The target was a pyocin activator PrtN family protein from Acinetobacter.

Target sequence: MNRNNLSEQPIELNSQEFVVGDMVVVNELDHKEIFEVFGFYYSTPKRLFVKSACGKQLTLPVQFFRSASIAELEAKRRLTAEELARAEVS

Starting nanobody, numbered sequentially along the chain: QVQLQESGGGLVQAGGSLRLSCAVSGIIFSNYMMYWYRQAPGKQRELVAIILTDSSTMYADSAKGRFTISRDNTKNTVYLQMDNLKPEDTAVYYCNAINPRGDYWGQGTQVTVSS

Predicted structure:
Amino acid sequence: MNRNNLSEQPIELNSQEFVVGDMVVVNELDHKEIFEVFGFYYSTPKRLFVKSACGKQLTLPVQFFRSASIAELEAKRRLTAEELARAEVS
Amino acid sequence: QVQLQESGGGLVQAGGSLRLSCAVSGIIFSNYMMYWYRQAPGKQRELVAIILTDSSTMYADSAKGRFTISRDNTKNTVYLQMDNLKPEDTAVYYCNAINPRGDYWGQGTQVTVSS
């Protein structure tokens, strides 16, 4: 008997939770585009489907993404750790 | 029936090179993003390289500058050229084909780099 799809998914406060429309950047890859979440693939681990403004699509496990900061949205690209630290001081 | 078949693994001395291949059947290959992962004994599987449907590429830090992913849509095959191999590259290497409609894995090919 397999009825698990009718249950609500648990919410984990320390997991990275994303929804469709969230703006994200890719960690640990040499790639600076900002992406928008447009879907999910429920594998282990769960994957995001994301698209860039130019229409490039990719999927990766959720651990490869983080939310784009306000500074990154303004710059329209992922910022380095030094750039993010400078923006955060203000 | 979807099949992914890796090949090209083996034993190689440190500093050497190998070229892995993954032949794919049973899908429209050009519609799939292609990934190489690896898993060493006692470690979690880690991403190595990605090639998207438009042939753009991305690399994990451990692979950049040494490994090159490529695809040939006429042969339904993805490749991983591995140069300047190190003992820490020893692992089983897996190819993965994915798009919104499907997520398929090969059985893996062993790469062993001796010092």

Every structure and binding change here came from a computational model assessing predicted interfaces, not from measurement.

The first design carried p.Ser56Glu in the binder's CDR2, where serine had only grazed the target's Lys56. Scoring suggested essentially unchanged binding. The glutamate lay against that lysine and formed a salt bridge, but the new charge pair brought no clear benefit, and the starting nanobody remained the current lead.

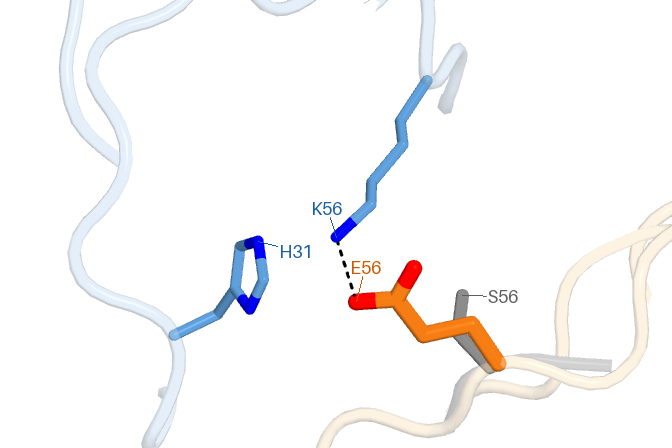
Close-up of p.Ser56Glu near target His31 and Lys56, with the old side chain gray, the new one orange and target residues blue. Each close-up shows one of several predicted models, with close polar atoms joined by dashes; only those that persist from model to model count as bonds in the text.

Next came p.Met33Phe in CDR1, at a methionine resting on target Leu58 and Thr59. Our model suggested little effect on recognition. The ring kept both contacts and reached target Gln57 as well, so either large nonpolar side chain apparently suited the site. Methionine stayed.

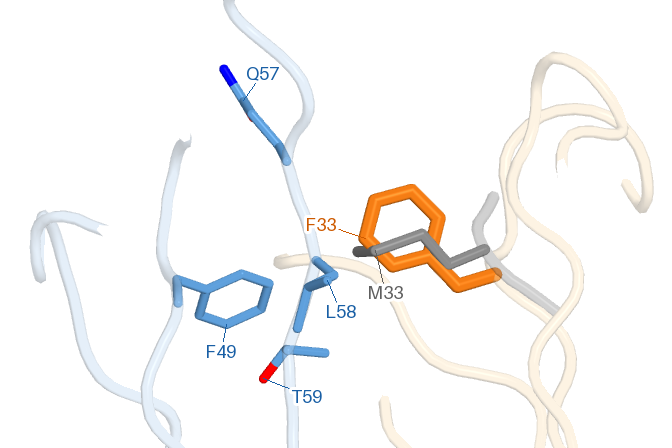
Position 33 of the binder with p.Met33Phe, beside target Phe49, Gln57, Leu58 and Thr59.

In CDR2, p.Leu52Phe replaced a leucine that leaned on target Lys56. Predicted affinity was maintained. Phenylalanine spread across target Lys56, Gln57 and Leu58, and binder Ser56 gained a hydrogen bond to the lysine, but binder Ile50 lost touch with target Leu60. The gains and the loss may have cancelled, and the substitution was set aside.

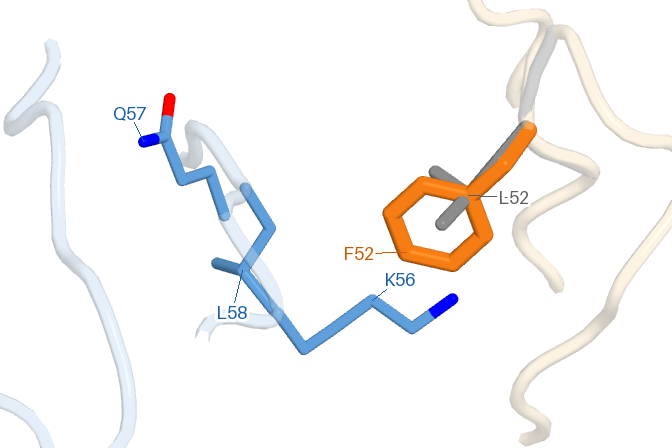
View of p.Leu52Phe with target Lys56, Gln57 and Leu58, the old binder laid onto the new pose.

The binder's Tyr35, in CDR1, hydrogen-bonded to the backbone of target Thr59 and packed against Thr59 and Leu60. The predicted consequence of p.Tyr35Asp was preserved binding. Aspartate merely brushed target Arg47 and Thr59, which suggested that the tyrosine's contacts were dispensable. With nothing gained, the lead stood.

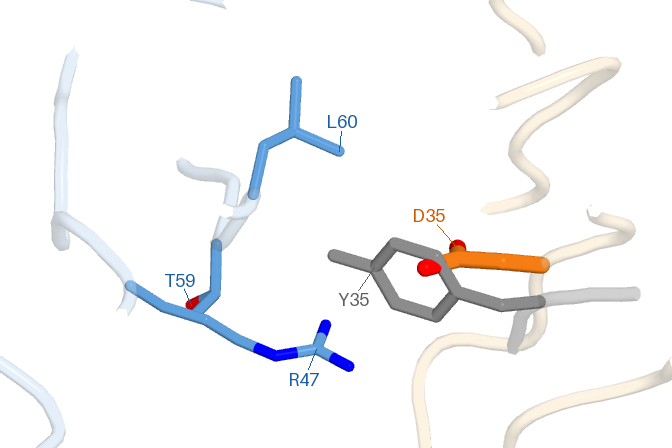
Close-up of p.Tyr35Asp facing target Arg47, Thr59 and Leu60.

The same tyrosine, with its hold on target Thr59 and Leu60, was then changed by p.Tyr35Met. Scoring suggested poorer binding. The complex could not be modelled reliably, and the design was dropped. Lost tyrosine contacts were not a sufficient explanation, since aspartate had given them up too.

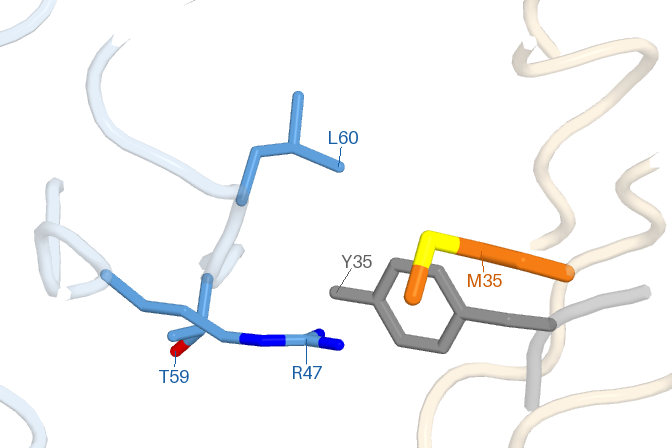
Close-up of p.Tyr35Met facing target Arg47, Thr59 and Leu60.

The substitution p.Tyr59Val altered a CDR2 residue that skimmed the target loop of Glu28, Leu29 and Asp30. Our model suggested enhanced recognition. Valine's main chain made hydrogen bonds with target Asp30, including one from backbone to backbone. The smaller, β-branched side chain may have helped the two chains settle together. This design became the current lead.

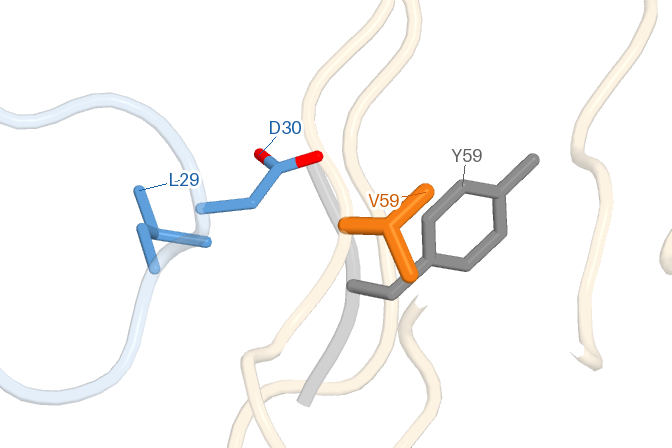
View of p.Tyr59Val alongside target Leu29 and Asp30.

On that background, p.Met33Ala, p.Leu52Asp and p.Gly102Lys came together. Binder Met33 had rested on target Leu58, Leu52 had grazed target Gln57 and Leu58, and Gly102 in CDR3 had grazed target Tyr41. Predicted affinity worsened. No dependable binding arrangement emerged, and the trio was discarded. Stripping nonpolar cover from target Leu58 was a plausible cause, though no single substitution could be blamed.

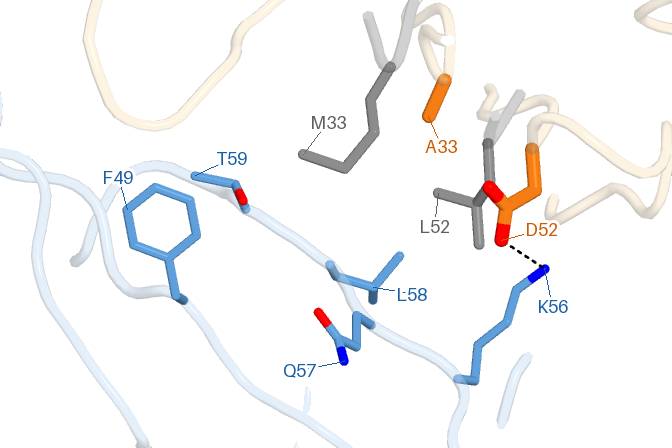
The substitutions p.Leu52Asp and p.Met33Ala, with target Phe49 and Lys56 through Thr59.

Then p.Leu52Ser, alone, changed the leucine lying at the edge of target Gln57 and Leu58. The computed consequence was weakened binding. Serine kept only a faint contact with Gln57. Even a lightly engaged leucine seemed to supply useful nonpolar bulk, and it was retained.

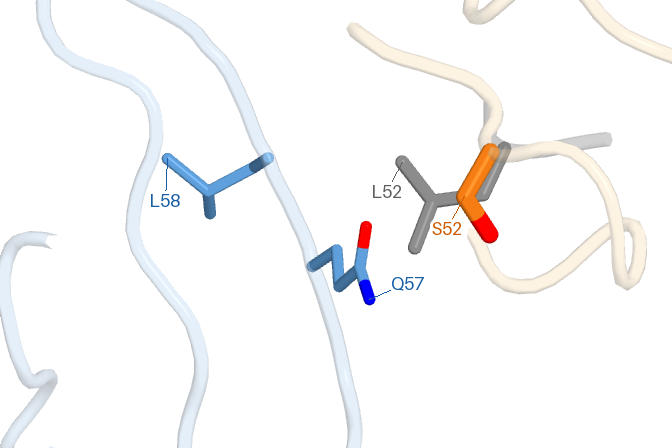
Close-up of p.Leu52Ser beside target Gln57 and Leu58.

Another design combined p.Tyr35Phe, p.Asn96Asp and p.Asp103Ala. Binder Tyr35 still held target Thr59 and Leu60. In CDR3, Asn96 hydrogen-bonded to target Arg47, while Asp103 formed a salt bridge with that arginine and lay against target Tyr41. Scoring suggested poorer binding. The model found no convincing placement, and the lead was unchanged. Three polar interactions had been disturbed at once, so their individual importance stayed unresolved.

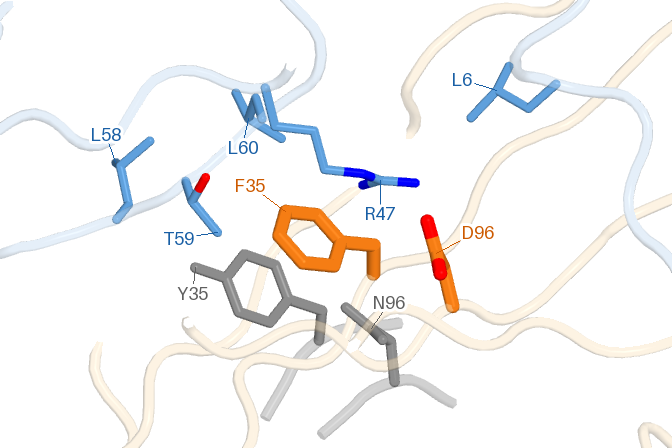
View of p.Tyr35Phe and p.Asn96Asp with target Leu6, Arg47, Leu58, Thr59 and Leu60.

The next combination was p.Tyr35Val, p.Met58Tyr and p.Pro100His. Besides removing Tyr35 from target Thr59 and Leu60, it replaced the CDR2 methionine lying on target Leu29, His31 and Leu58, and the CDR3 proline touching target Phe49. Our model suggested greatly enhanced recognition.

Binder Val35 made no lasting contact, and His100 stayed on target Phe49. Binder Tyr58 packed against target Leu29, His31 and Glu33, and hydrogen-bonded to Glu33. Elsewhere, binder Ser56 engaged target Lys56, while binder Val59 lost one bond to target Asp30 and binder Asp61 came close to that like-charged residue. A ring with a polar tip seemed well matched to the mixed loop around target His31, but the credit belonged to all three substitutions, which entered the current lead together.

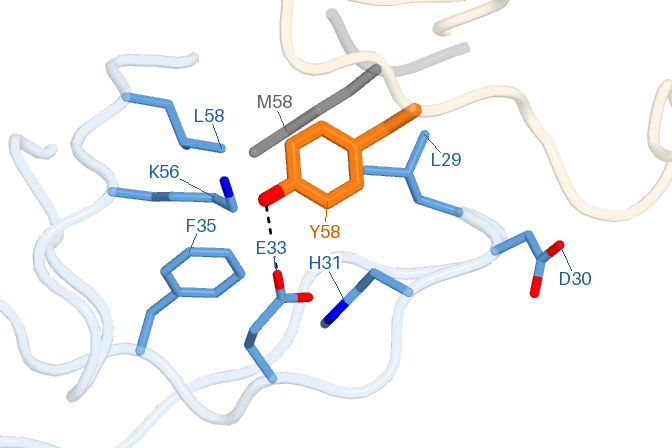
Close-up of p.Met58Tyr among target Leu29, Asp30, His31, Glu33, Phe35, Lys56 and Leu58.

With p.Tyr58Asp, that new tyrosine on target Leu29, His31 and Glu33 was itself replaced. Predicted affinity worsened sharply. The binder could no longer be placed with confidence. Aspartate probably both removed the broad packing surface and brought negative charge toward target Asp30 and Glu33. Tyrosine was kept.

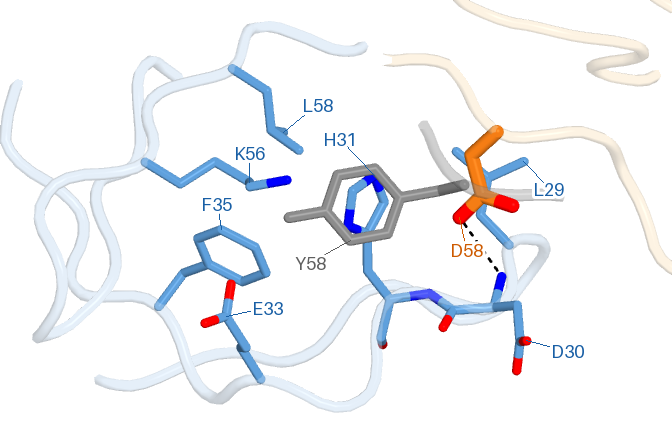
Close-up of p.Tyr58Asp among target Leu29, Asp30, His31, Glu33, Phe35, Lys56 and Leu58.

In CDR3, p.Ile98Asp changed an isoleucine that sat against target Arg47 and Thr59. The predicted consequence was strengthened binding. Aspartate formed a salt bridge with target Arg47, hydrogen-bonded to target Tyr41 and packed on Tyr41 and Thr59. Binder Ile50 also gained contact with target Leu29, and binder Leu52 with target Gln57 and Leu58. A carboxylate likely complemented the arginine and tyrosine hydroxyl as a hydrocarbon could not. This design became the current lead.

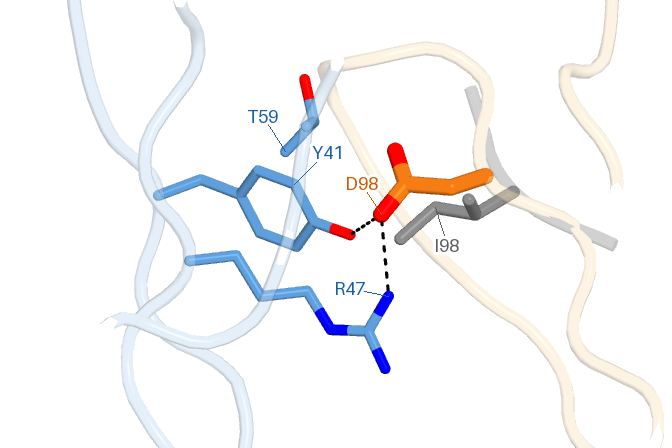
View of p.Ile98Asp with target Tyr41, Arg47 and Thr59.

Then came p.Leu52Val, p.Asp54Ser and p.Asp103Ser. Binder Leu52 had covered target Lys56, Gln57 and Leu58, and Asp54 in CDR2 had formed a salt bridge with that lysine. Binder Asp103 had paired with target Arg47 and hydrogen-bonded to target Tyr41 and Ser43. Scoring suggested much poorer binding. No trustworthy complex was obtained, and the set was rejected. Removing two salt bridges while shortening the leucine may have loosened both CDRs at once.

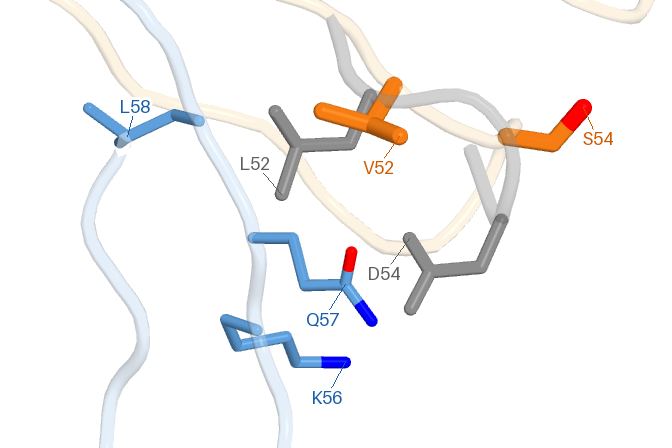
The substitutions p.Leu52Val and p.Asp54Ser near target Lys56, Gln57 and Leu58, laid onto the earlier design's pose.

The substitution p.Leu52Phe returned, now at a leucine spanning target Lys56, Gln57 and Leu58. Our model suggested hindered recognition. The ring touched only Lys56 and Leu58. Binder Tyr58 and His100 gained contacts, but binder Asp54 lost its salt bridge, Ser56 its packing on target Lys56, and Ile50 its contact with target Leu29. Bulk tolerated in the starting nanobody seemed to crowd this more developed interface, so leucine stayed.

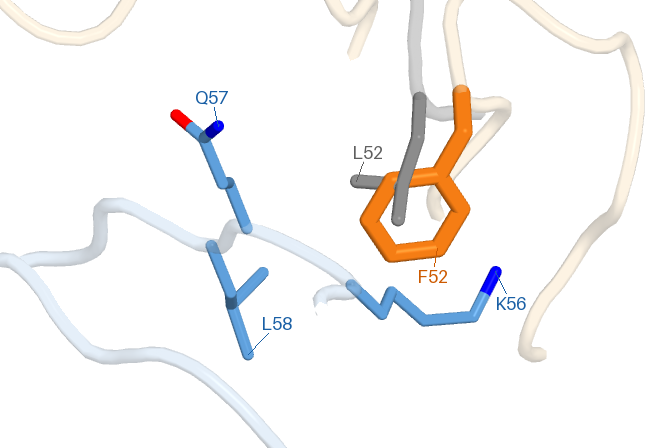
Close-up of p.Leu52Phe against target Lys56, Gln57 and Leu58.

In CDR3, p.Gly102Asp added a side chain where the backbone had hydrogen-bonded to target Tyr41. Predicted affinity was maintained. The aspartate only brushed target Arg47. Binder His100 and Arg101 gained backbone bonds to target Tyr41 and Arg47, respectively, while binder Asn96 lost its bond to Arg47 and some CDR2 packing shifted. The loop appeared to trade one set of contacts for another, and the lead did not change.

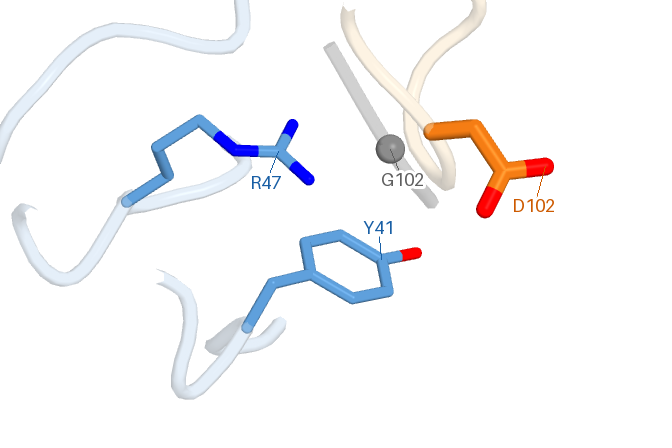
View of p.Gly102Asp near target Tyr41 and Arg47.

Next, p.Asp54Met alone replaced the binder aspartate paired with target Lys56. The computed consequence was greatly weakened binding. The model gave no reliable arrangement, and aspartate was retained. Methionine could not answer the lysine's charge, which suggested that this salt bridge was an important anchor.

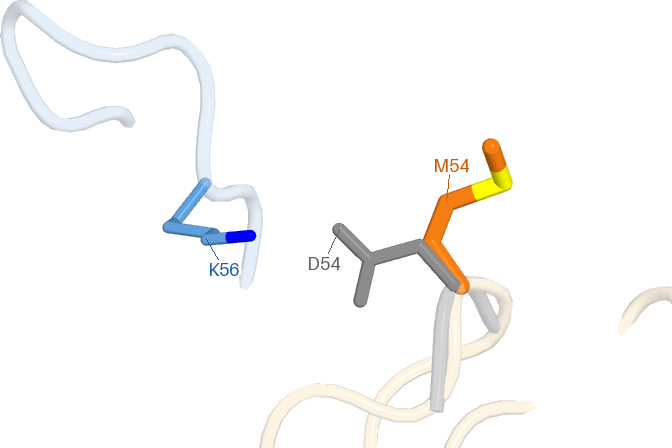
Close-up of p.Asp54Met beside target Lys56, laid onto the earlier design's pose.

A further design joined p.Tyr58Arg, p.Val59Met and p.Asp103Tyr. Binder Tyr58 had held target Leu29, His31 and Glu33, Val59 the backbone of target Asp30, and Asp103 target Tyr41, Ser43 and Arg47. Scoring suggested poorer binding. Arginine kept the tyrosine's packing partners and formed a salt bridge with Glu33, and methionine added contacts with Asp30. However, binder Tyr103 merely lay against target Arg47, and binder Ile50 and Leu52 lost packing. Those losses, including the polar network at position 103, may have outweighed the gains. None of the three was kept.

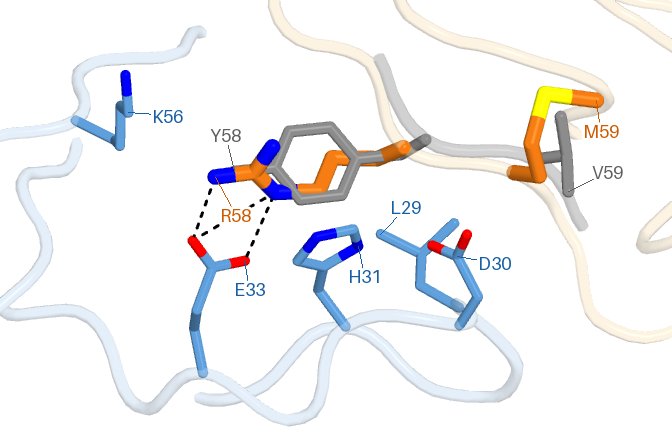
The substitutions p.Tyr58Arg and p.Val59Met with target Leu29, Asp30, His31, Glu33 and Lys56, the old binder laid onto the new pose.

Two reversions, p.Tyr58Met and p.Asp98Ile, were combined with p.Gly102Asp. The outgoing tyrosine had bonded to target Glu33, the aspartate to target Tyr41 and Arg47, and the glycine to Tyr41. Our model suggested hindered recognition. Methionine and isoleucine resumed their earlier packing without those bonds, and binder Asp102 grazed target Arg47. New CDR3 backbone bonds to that arginine came with reduced CDR2 packing. Because p.Gly102Asp alone had been neutral, the reversions were the likelier cause, and the lead stood.

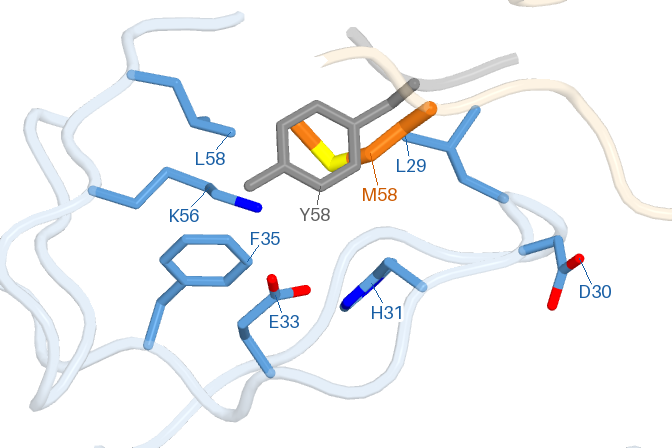
Close-up of p.Tyr58Met among target Leu29, Asp30, His31, Glu33, Phe35, Lys56 and Leu58.

Within CDR2, p.Asp54Trp, p.Tyr58Leu and p.Val59Tyr changed the partners of target Lys56, the Leu29, His31 and Glu33 patch, and Asp30, respectively. Predicted affinity worsened greatly. Tryptophan found no stable partner, leucine touched Leu29 and His31 but not Glu33, and tyrosine kept the backbone bond to Asp30. Binder Leu47 and Ile50 also lost contact with target Leu29. The missing salt bridge probably contributed, given the result with p.Asp54Met, and the design was discarded.

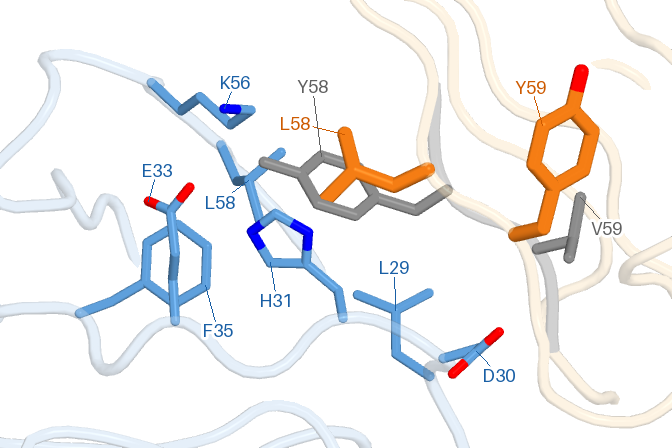
View of p.Tyr58Leu and p.Val59Tyr with target Leu29, Asp30, His31, Glu33, Phe35, Lys56 and Leu58.

The best design overall carried p.Tyr35Val, p.Met58Tyr, p.Tyr59Val, p.Ile98Asp and p.Pro100His. Its interface was modelled with confidence, and it was predicted to bind far better than the starting nanobody.

Final sequence: QVQLQESGGGLVQAGGSLRLSCAVSGIIFSNYMMVWYRQAPGKQRELVAIILTDSSTYVADSAKGRFTISRDNTKNTVYLQMDNLKPEDTAVYYCNADNHRGDYWGQGTQVTVSS

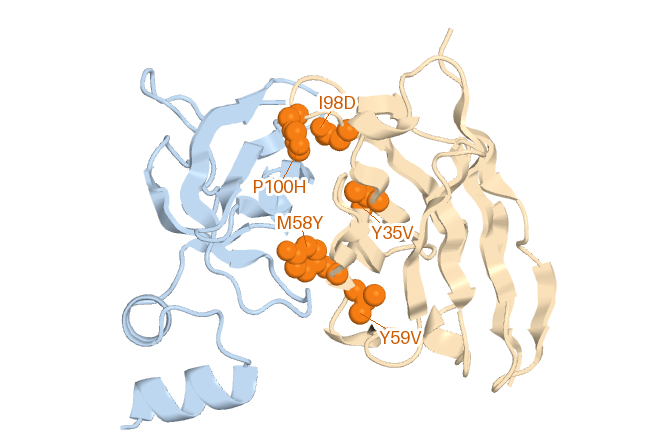
The whole final complex, with the target pale blue, the binder pale orange and side chains that differ from the start as orange spheres.

The predictions favored acidic side chains facing two basic sites on the target: binder Asp54 at Lys56, and binder Asp98 and Asp103 at Arg47 and neighboring Tyr41. Support was clearest for positions 54 and 98, since Asp103 was only ever changed in combinations. Extra acids at binder positions 56 and 102 added no clear benefit.

At the target loop from Leu29 to Glu33, they favored tyrosine at binder position 58, offering both packing and a hydrogen bond, and valine at 59, with its backbone paired to Asp30. Nonpolar contacts completed the interface: binder Met33 and Leu52 on the target strand around Leu58, and binder Tyr37, Leu47 and Ile50 across target Leu29, Leu60 and Phe64. Binder His100 lay on target Phe49, though its own contribution was never isolated.

The changes to avoid, according to the model, were removing the charge at binder position 54, putting aspartate at 58 or methionine at 35, and shrinking Leu52 to serine or, once its neighbors were engaged, enlarging it to phenylalanine.